# Designing a minibinder for early nodulin-like protein 9

A methionine sits in a loop near the end of the target chain, offering a long, nonpolar side chain to a partner. It belongs to the phytocyanin domain of early nodulin-like protein 9 from Arabidopsis thaliana, and the partner is a helical minibinder of 82 residues.

The target sequence: REFTVGGATGWTVPSGSQVYSQWAEQSRFQIGDSLLFVYQSNQDSVLQVTRDAYDSCNTDSPTAKFADGKTSVTLNHSGPYYFISGNKDNCKKNEKLVVIVMA

The starting binder: SSEELRRTKETYRENMRAIEAATTHDELRRIMFYLIKIRSKSKNKLFKRVVAFLLDQVMAKAGIVKKQIEAREGGGGAAENQ

Predicted structure:
Amino acid sequence: REFTVGGATGWTVPSGSQVYSQWAEQSRFQIGDSLLFVYQSNQDSVLQVTRDAYDSCNTDSPTAKFADGKTSVTLNHSGPYYFISGNKDNCKKNEKLVVIVMA
Amino acid sequence: SSEELRRTKETYRENMRAIEAATTHDELRRIMFYLIKIRSKSKNKLFKRVVAFLLDQVMAKAGIVKKQIEAREGGGGAAENQ
């Protein structure tokens, strides 16, 4: 199944600190599901990162980087997945997401 | 500070107890969301390290629970050969 991150608002600096956490908590993600990030490619990006980089908004060494404006990421493993904006200031303003796949 | 140390010890004990007691992935998922949130809000390095350890323990327990569920439900195996 494909889930559009943030629903209609897409991937952007959110209106509040809990927008993406509440979005993620509304669903049960399974292995094989996909996340769709929608944003303007020349104004934002998606970094898949480690837990520590997520916490610190460290944009230096992502495990994957996407800037195509319509990014689909397949959840092939159980565990938490960490995403931040490639813009550090956006990440510090809570443009960041944790998705958890238990199985 | 001594208050941060006390918070860290309490967080460790409470969450290890909850992880060990959990029998479902939904319980573990709730613990994981909680731990990620409190780790992200903290600037205390020891606290963040302890919470990171707890996150690893949640995933280890999730694997155990998966095997327990599979054993209880027969894992969908075909046992019609007999």
């Amino acid at each position: 199944r494909e889930f559009t991150v943030g629903g209609a608002t897409g991937w952007t600096v959110p209106s509040g600190s809990q927008v993406y956490s509440q979005w993620a908590e509304q669903s049960r993600f399974q292995i094989g599901d996909s996340l769709l990030f929608v944003y303007q490619s020349n104004q934002d990006s998606v970094l898949q990162v480690t837990r520590d980089a997520y916490d610190s908004c460290n944009t230096d060494s992502p495990t994957a980087k996407f800037a195509d404006g319509k990014t689909s990421v397949t959840l092939n493993h159980s565990g938490p997945y960490y995403f931040i904006s490639g813009n550090k200031d956006n990440c510090k303003k809570n443009e960041k997401l944790v998705v958890i796949v238990m199985a | 500070s001594s208050e941060e140390l006390r918070r860290t010890k309490e967080t460790y004990r409470e969450n290890m107890r909850a992880i060990e007691a959990a029998t479902t992935h939904d319980e573990l998922r709730r613990i994981m969301f909680y731990l990620i949130k409190i780790r992200s809000k903290s600037k205390n390095k020891l606290f963040k390290r302890v919470v990171a350890f707890l996150l690893d323990q949640v995933m280890a327990k999730a694997g155990i629970v998966k095997k327990q569920i599979e054993a209880r439900e027969g894992g969908g195996g075909a046992a019609e050969n007999q």

Every structure here is computed, and every effect on binding is estimated from those models rather than measured. Each round makes one change to the parent, meaning the best design so far.

1. We begin in the binder's second helix with S to V at position 40, where serine only grazes the target's Y54 and D55. True or false: the variant binds less tightly than the parent? False; it is predicted to bind more tightly, and becomes the parent. Valine rests against Y54, and its nonpolar branches probably suit that ring better than a hydroxyl does, even though binder D56 loses its salt bridge to target R51.

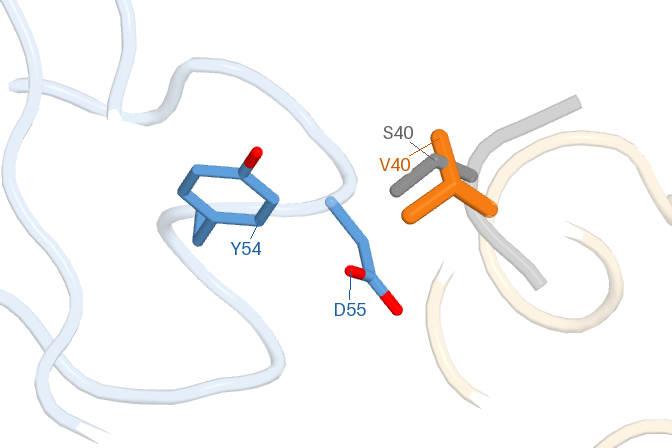
S to V at position 40 beside target Y54 and D55, with the old side chain gray, the new one orange and target residues blue. In every panel, a dashed line is a polar contact in that particular model; the discussion ignores those that don't recur across predictions.

2. Next is H to M at position 25, where histidine lies against that loop methionine, target M102. What is your verdict: tighter, looser or the same? Far looser, by prediction, so histidine stays. The new side chain hardly reaches target M102 and A103, and binder R29 loses backbone hydrogen bonds to target A24 and E25. A flexible chain may seat this end of the helix poorly.

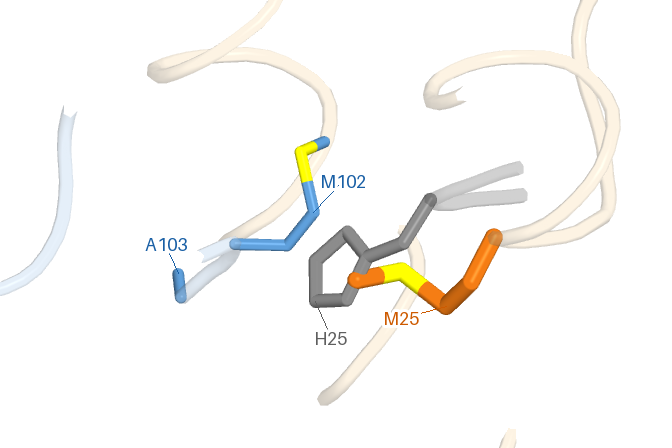
H to M at position 25, with target M102 and A103.

3. Binder R29 hydrogen-bonds to the backbone of target A24, E25 and S27, and leans on E25, R28 and M102. Is R to H at position 29 worse at binding? No, the predictions are comparable, and the parent stands. Histidine keeps the R28 and M102 contacts but drops the hydrogen bonds. Relief from repulsion with positive R28, plus new packing nearby, may compensate.

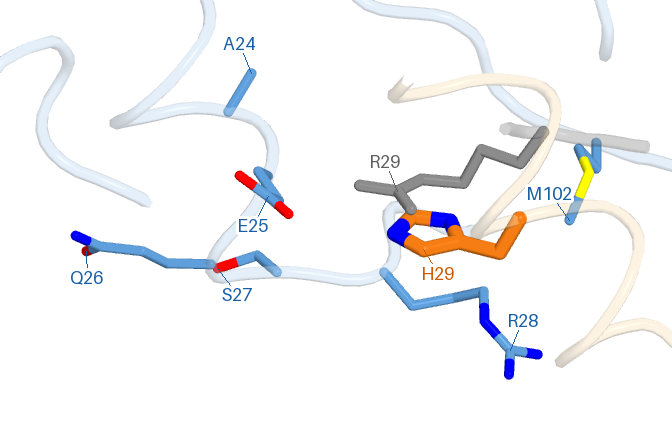
R to H at position 29, with target A24 through R28 and M102.

4. Binder D26 forms a salt bridge with target R28. Gain, loss or no change from D to L at position 26? A large predicted loss, so aspartate remains. Leucine touches R28 but cannot balance its charge, which probably matters with binder R29 nearby. The bridge from binder K48 to target D55 also disappears.

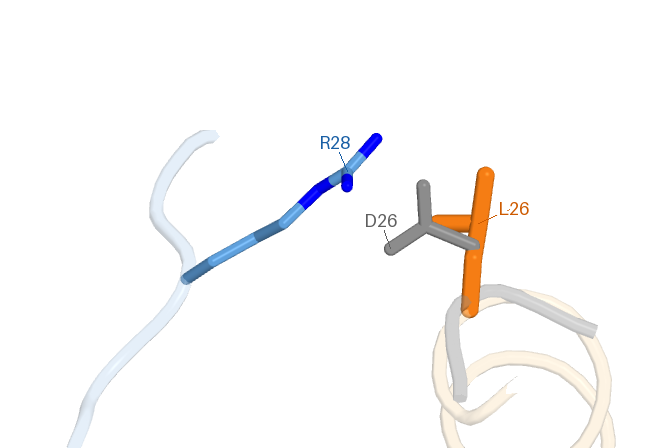
D to L at position 26, with target R28.

5. Binder V40 rests on target Y54. Should V to M at position 40 count as a gain? No, it loses binding in the model, and we keep valine. Methionine reaches target Y54 and K96, and salt bridges rearrange, with binder K48 letting go of target D55. Perhaps this spot prefers a compact side chain.

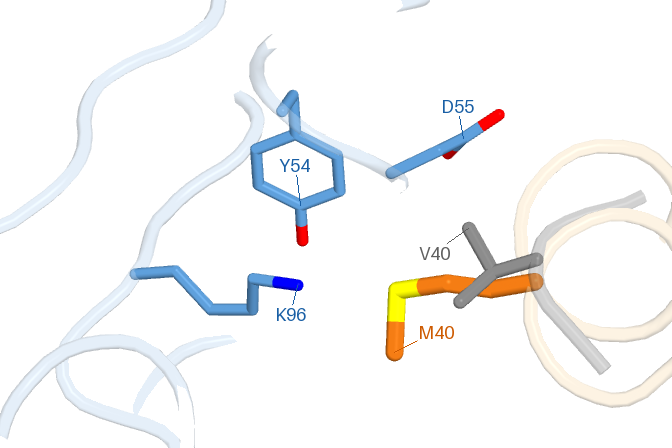
V to M at position 40, with target Y54, D55 and K96.

6. Consider F to V at position 33, whose ring covers target A24, E25 and I100. True or false: this variant binds less tightly? Probably true, though the prediction is uncertain; phenylalanine stays. Valine merely brushes E25 and I100, and binder R29 loses hydrogen bonds to A24 and E25. The ring seems to fill space that valine cannot.

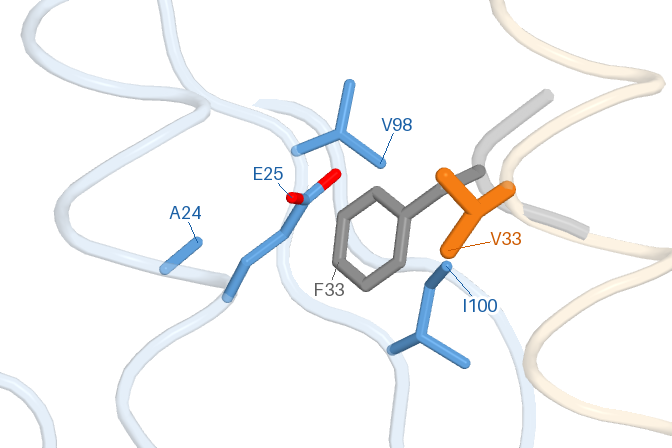
F to V at position 33, with target A24, E25, V98 and I100.

7. In the third helix, binder K66 touches target A103. Is K to Y at position 66 tighter, looser or the same? Looser, the model says, so the change is dropped. Tyrosine scarcely meets A103, and binder I36 leaves target V98. A rigid ring may fit this edge less readily than a flexible chain.

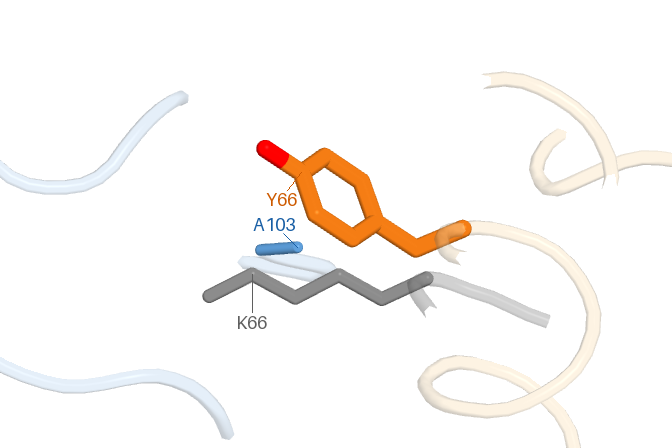
K to Y at position 66, with target A103.

8. Binder R39 forms a salt bridge with target D55 and a hydrogen bond with Y82, while lying against the target's positive R51. Is R to Y at position 39 worse at binding? No, it is predicted to be better, and becomes the parent. Tyrosine lies along R51 and hydrogen-bonds to target D52, while binder L55 also settles against R51. Removing repulsion while keeping the packing is the likely benefit.

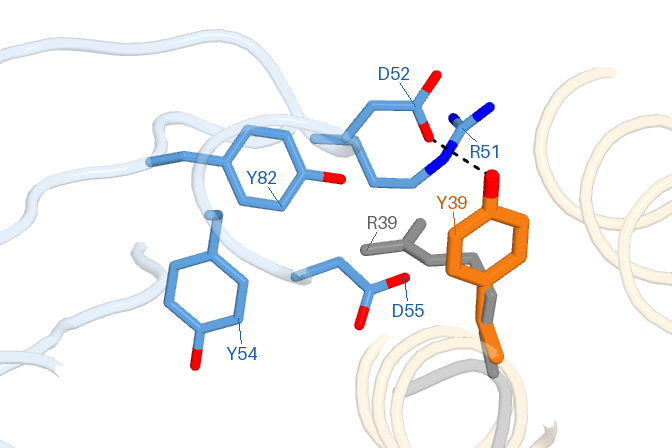
R to Y at position 39, with target R51, D52, Y54, D55 and Y82.

9. Binder R29 now bonds to the backbone of target E25 and touches R28 and M102. Gain, loss or no change from R to E at position 29? A computed loss, so arginine stays. Glutamate makes a salt bridge with R28, but the binder shifts, and its F33 leaves target A24 and I100. The new charge pair apparently cannot repay the disturbed packing.

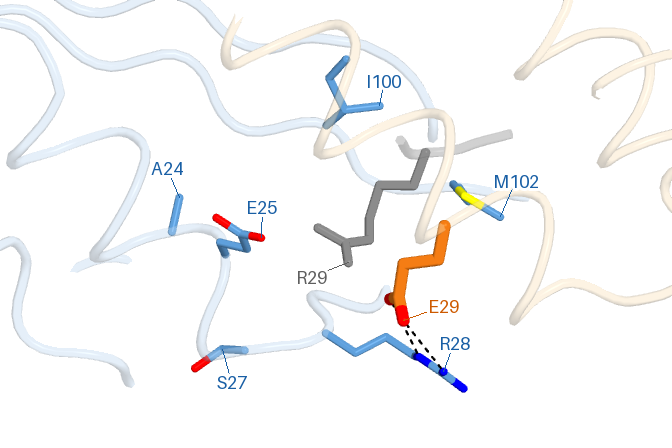
R to E at position 29, with target A24, E25, S27, R28, I100 and M102.

10. Binder H25 still rests on target M102. Should H to L at position 25 be considered a gain? No, its predicted effect is neutral, and histidine is retained. Leucine holds the M102 contact, suggesting that a compact nonpolar group can do histidine's job here.

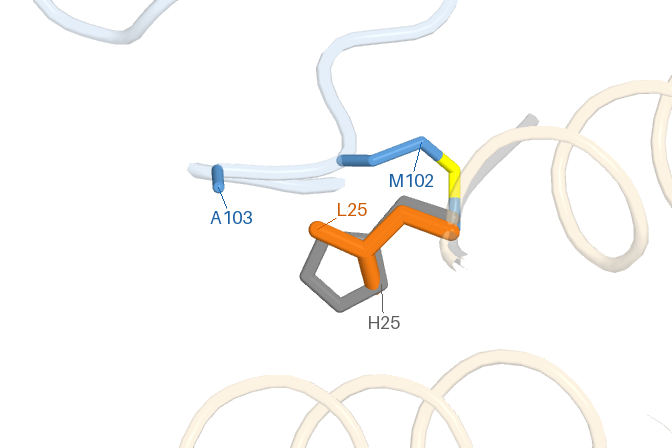
H to L at position 25, with target M102 and A103.

11. Take A to Q at position 52, where the binder's alanine just reaches target R51. True or false: the variant binds less tightly? True, by prediction, so alanine remains. Glutamine hydrogen-bonds to R51, but binder L55 loses its contact with that arginine. The bond may be worth less than the arrangement it disturbs.

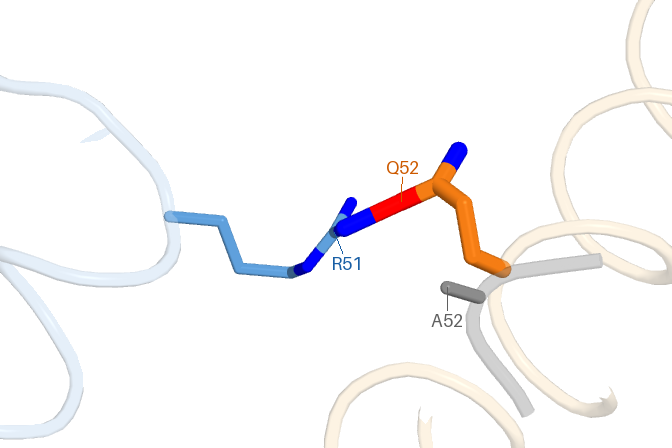
A to Q at position 52, with target R51.

12. In this parent, binder K66 has no lasting contact with the target. Your verdict on K to Q at position 66: tighter, looser or the same? Slightly tighter in the model, and we carry it forward. Glutamine settles against target A103, perhaps because an uncharged side chain sits more easily beside alanine.

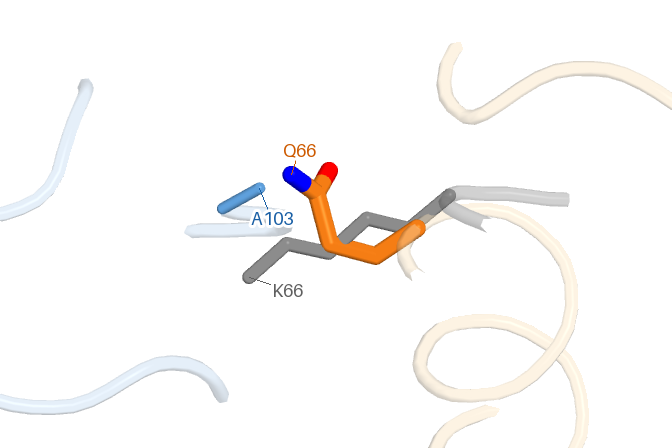
K to Q at position 66, with target A103.

13. Binder R29 again bonds to the backbone of target A24, E25 and S27. Is R to H at position 29 worse in this new parent? No, predicted binding is comparable, and arginine stays. Histidine touches target E25, R28, I100 and M102 and hydrogen-bonds to R28, plausibly making up for the lost backbone bonds.

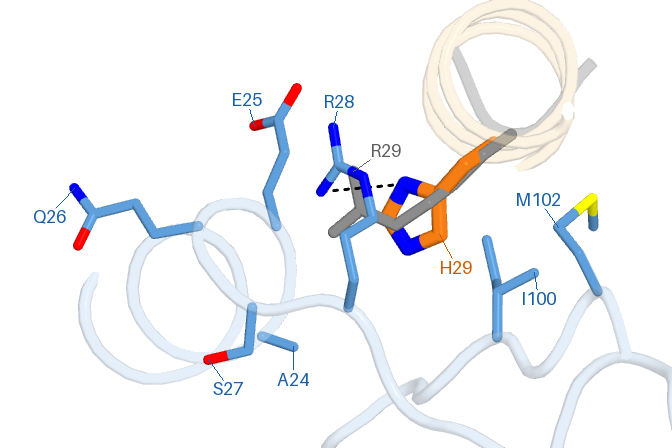
R to H at position 29, with target A24 through R28, I100 and M102.

14. Binder L55 leans on target R51. Gain, loss or no change from L to Q at position 55? Essentially no change is predicted, so leucine stays. Glutamine replaces the packing with a hydrogen bond to R51, apparently an even trade beside a residue with both a nonpolar stem and a charged tip.

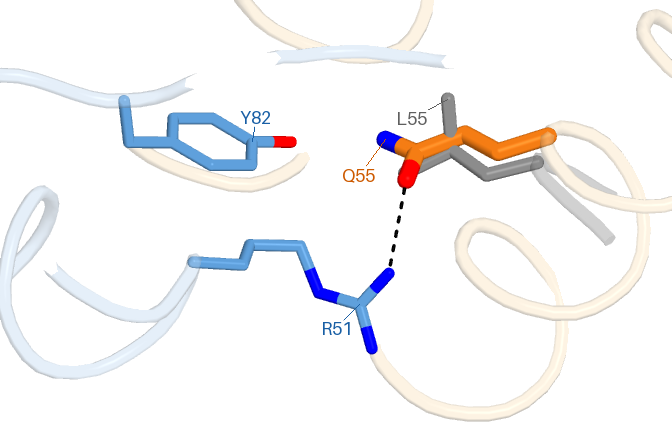
L to Q at position 55, with target R51 and Y82.

15. Return to binder H25, against target M102. Should H to W at position 25 count as a gain? No, it is predicted to lose binding, and is set aside. Tryptophan touches both M102 and A103 of the target, so the contacts do not explain the loss, though its bulk may be awkward.

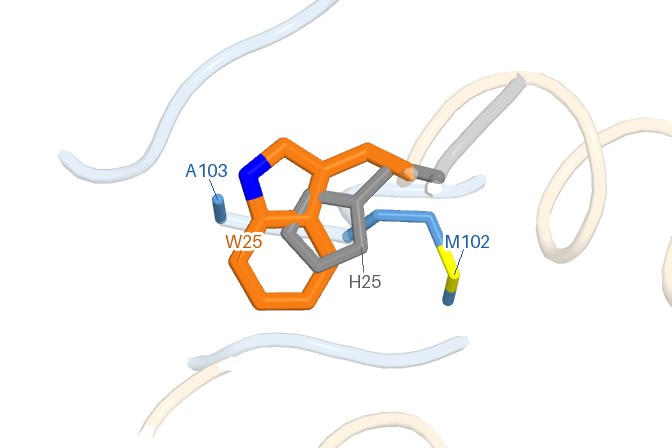
H to W at position 25, with target M102 and A103.

The best design combines S to V at position 40, R to Y at position 39 and K to Q at position 66. Its interface is modelled with confidence, and its predicted binding is far better than the starting binder's.

Its sequence: SSEELRRTKETYRENMRAIEAATTHDELRRIMFYLIKIYVKSKNKLFKRVVAFLLDQVMAKAGIVQKQIEAREGGGGAAENQ

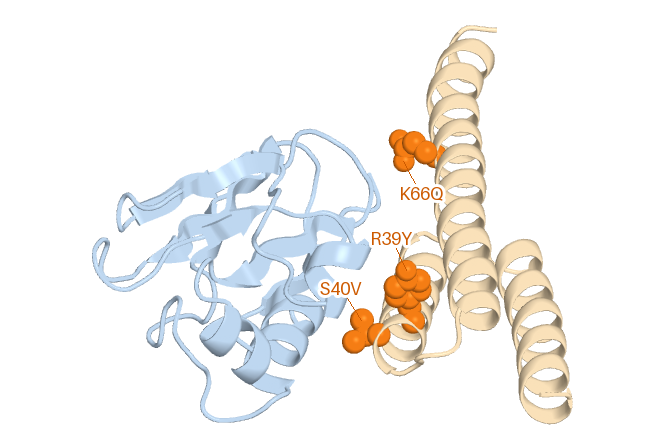
The whole final complex, with the target pale blue, the binder pale orange and side chains that differ from the start as orange spheres.

So what does this target want? The predictions favor a second helix with a nonpolar center: binder M32, F33 and I36 cover target P80, Y82, V98 and I100, and position 33 probably needs a large side chain. At one end, they favor aspartate at 26 opposite target R28, histidine or leucine at 25 against target M102, and arginine or histidine at 29. At the other, they favor tyrosine at 39 beside target R51 and compact valine at 40 on target Y54.

On the third helix, binder K48 pairs with target D55, position 55 accepts leucine or glutamine, and glutamine at 66 helps slightly. The predictions argue most strongly against leucine at 26 and methionine at 25, and also against tryptophan at 25, glutamate at 29, methionine at 40, glutamine at 52 and tyrosine at 66. In these models, an added salt bridge or hydrogen bond is no guarantee of a gain when the surrounding packing moves.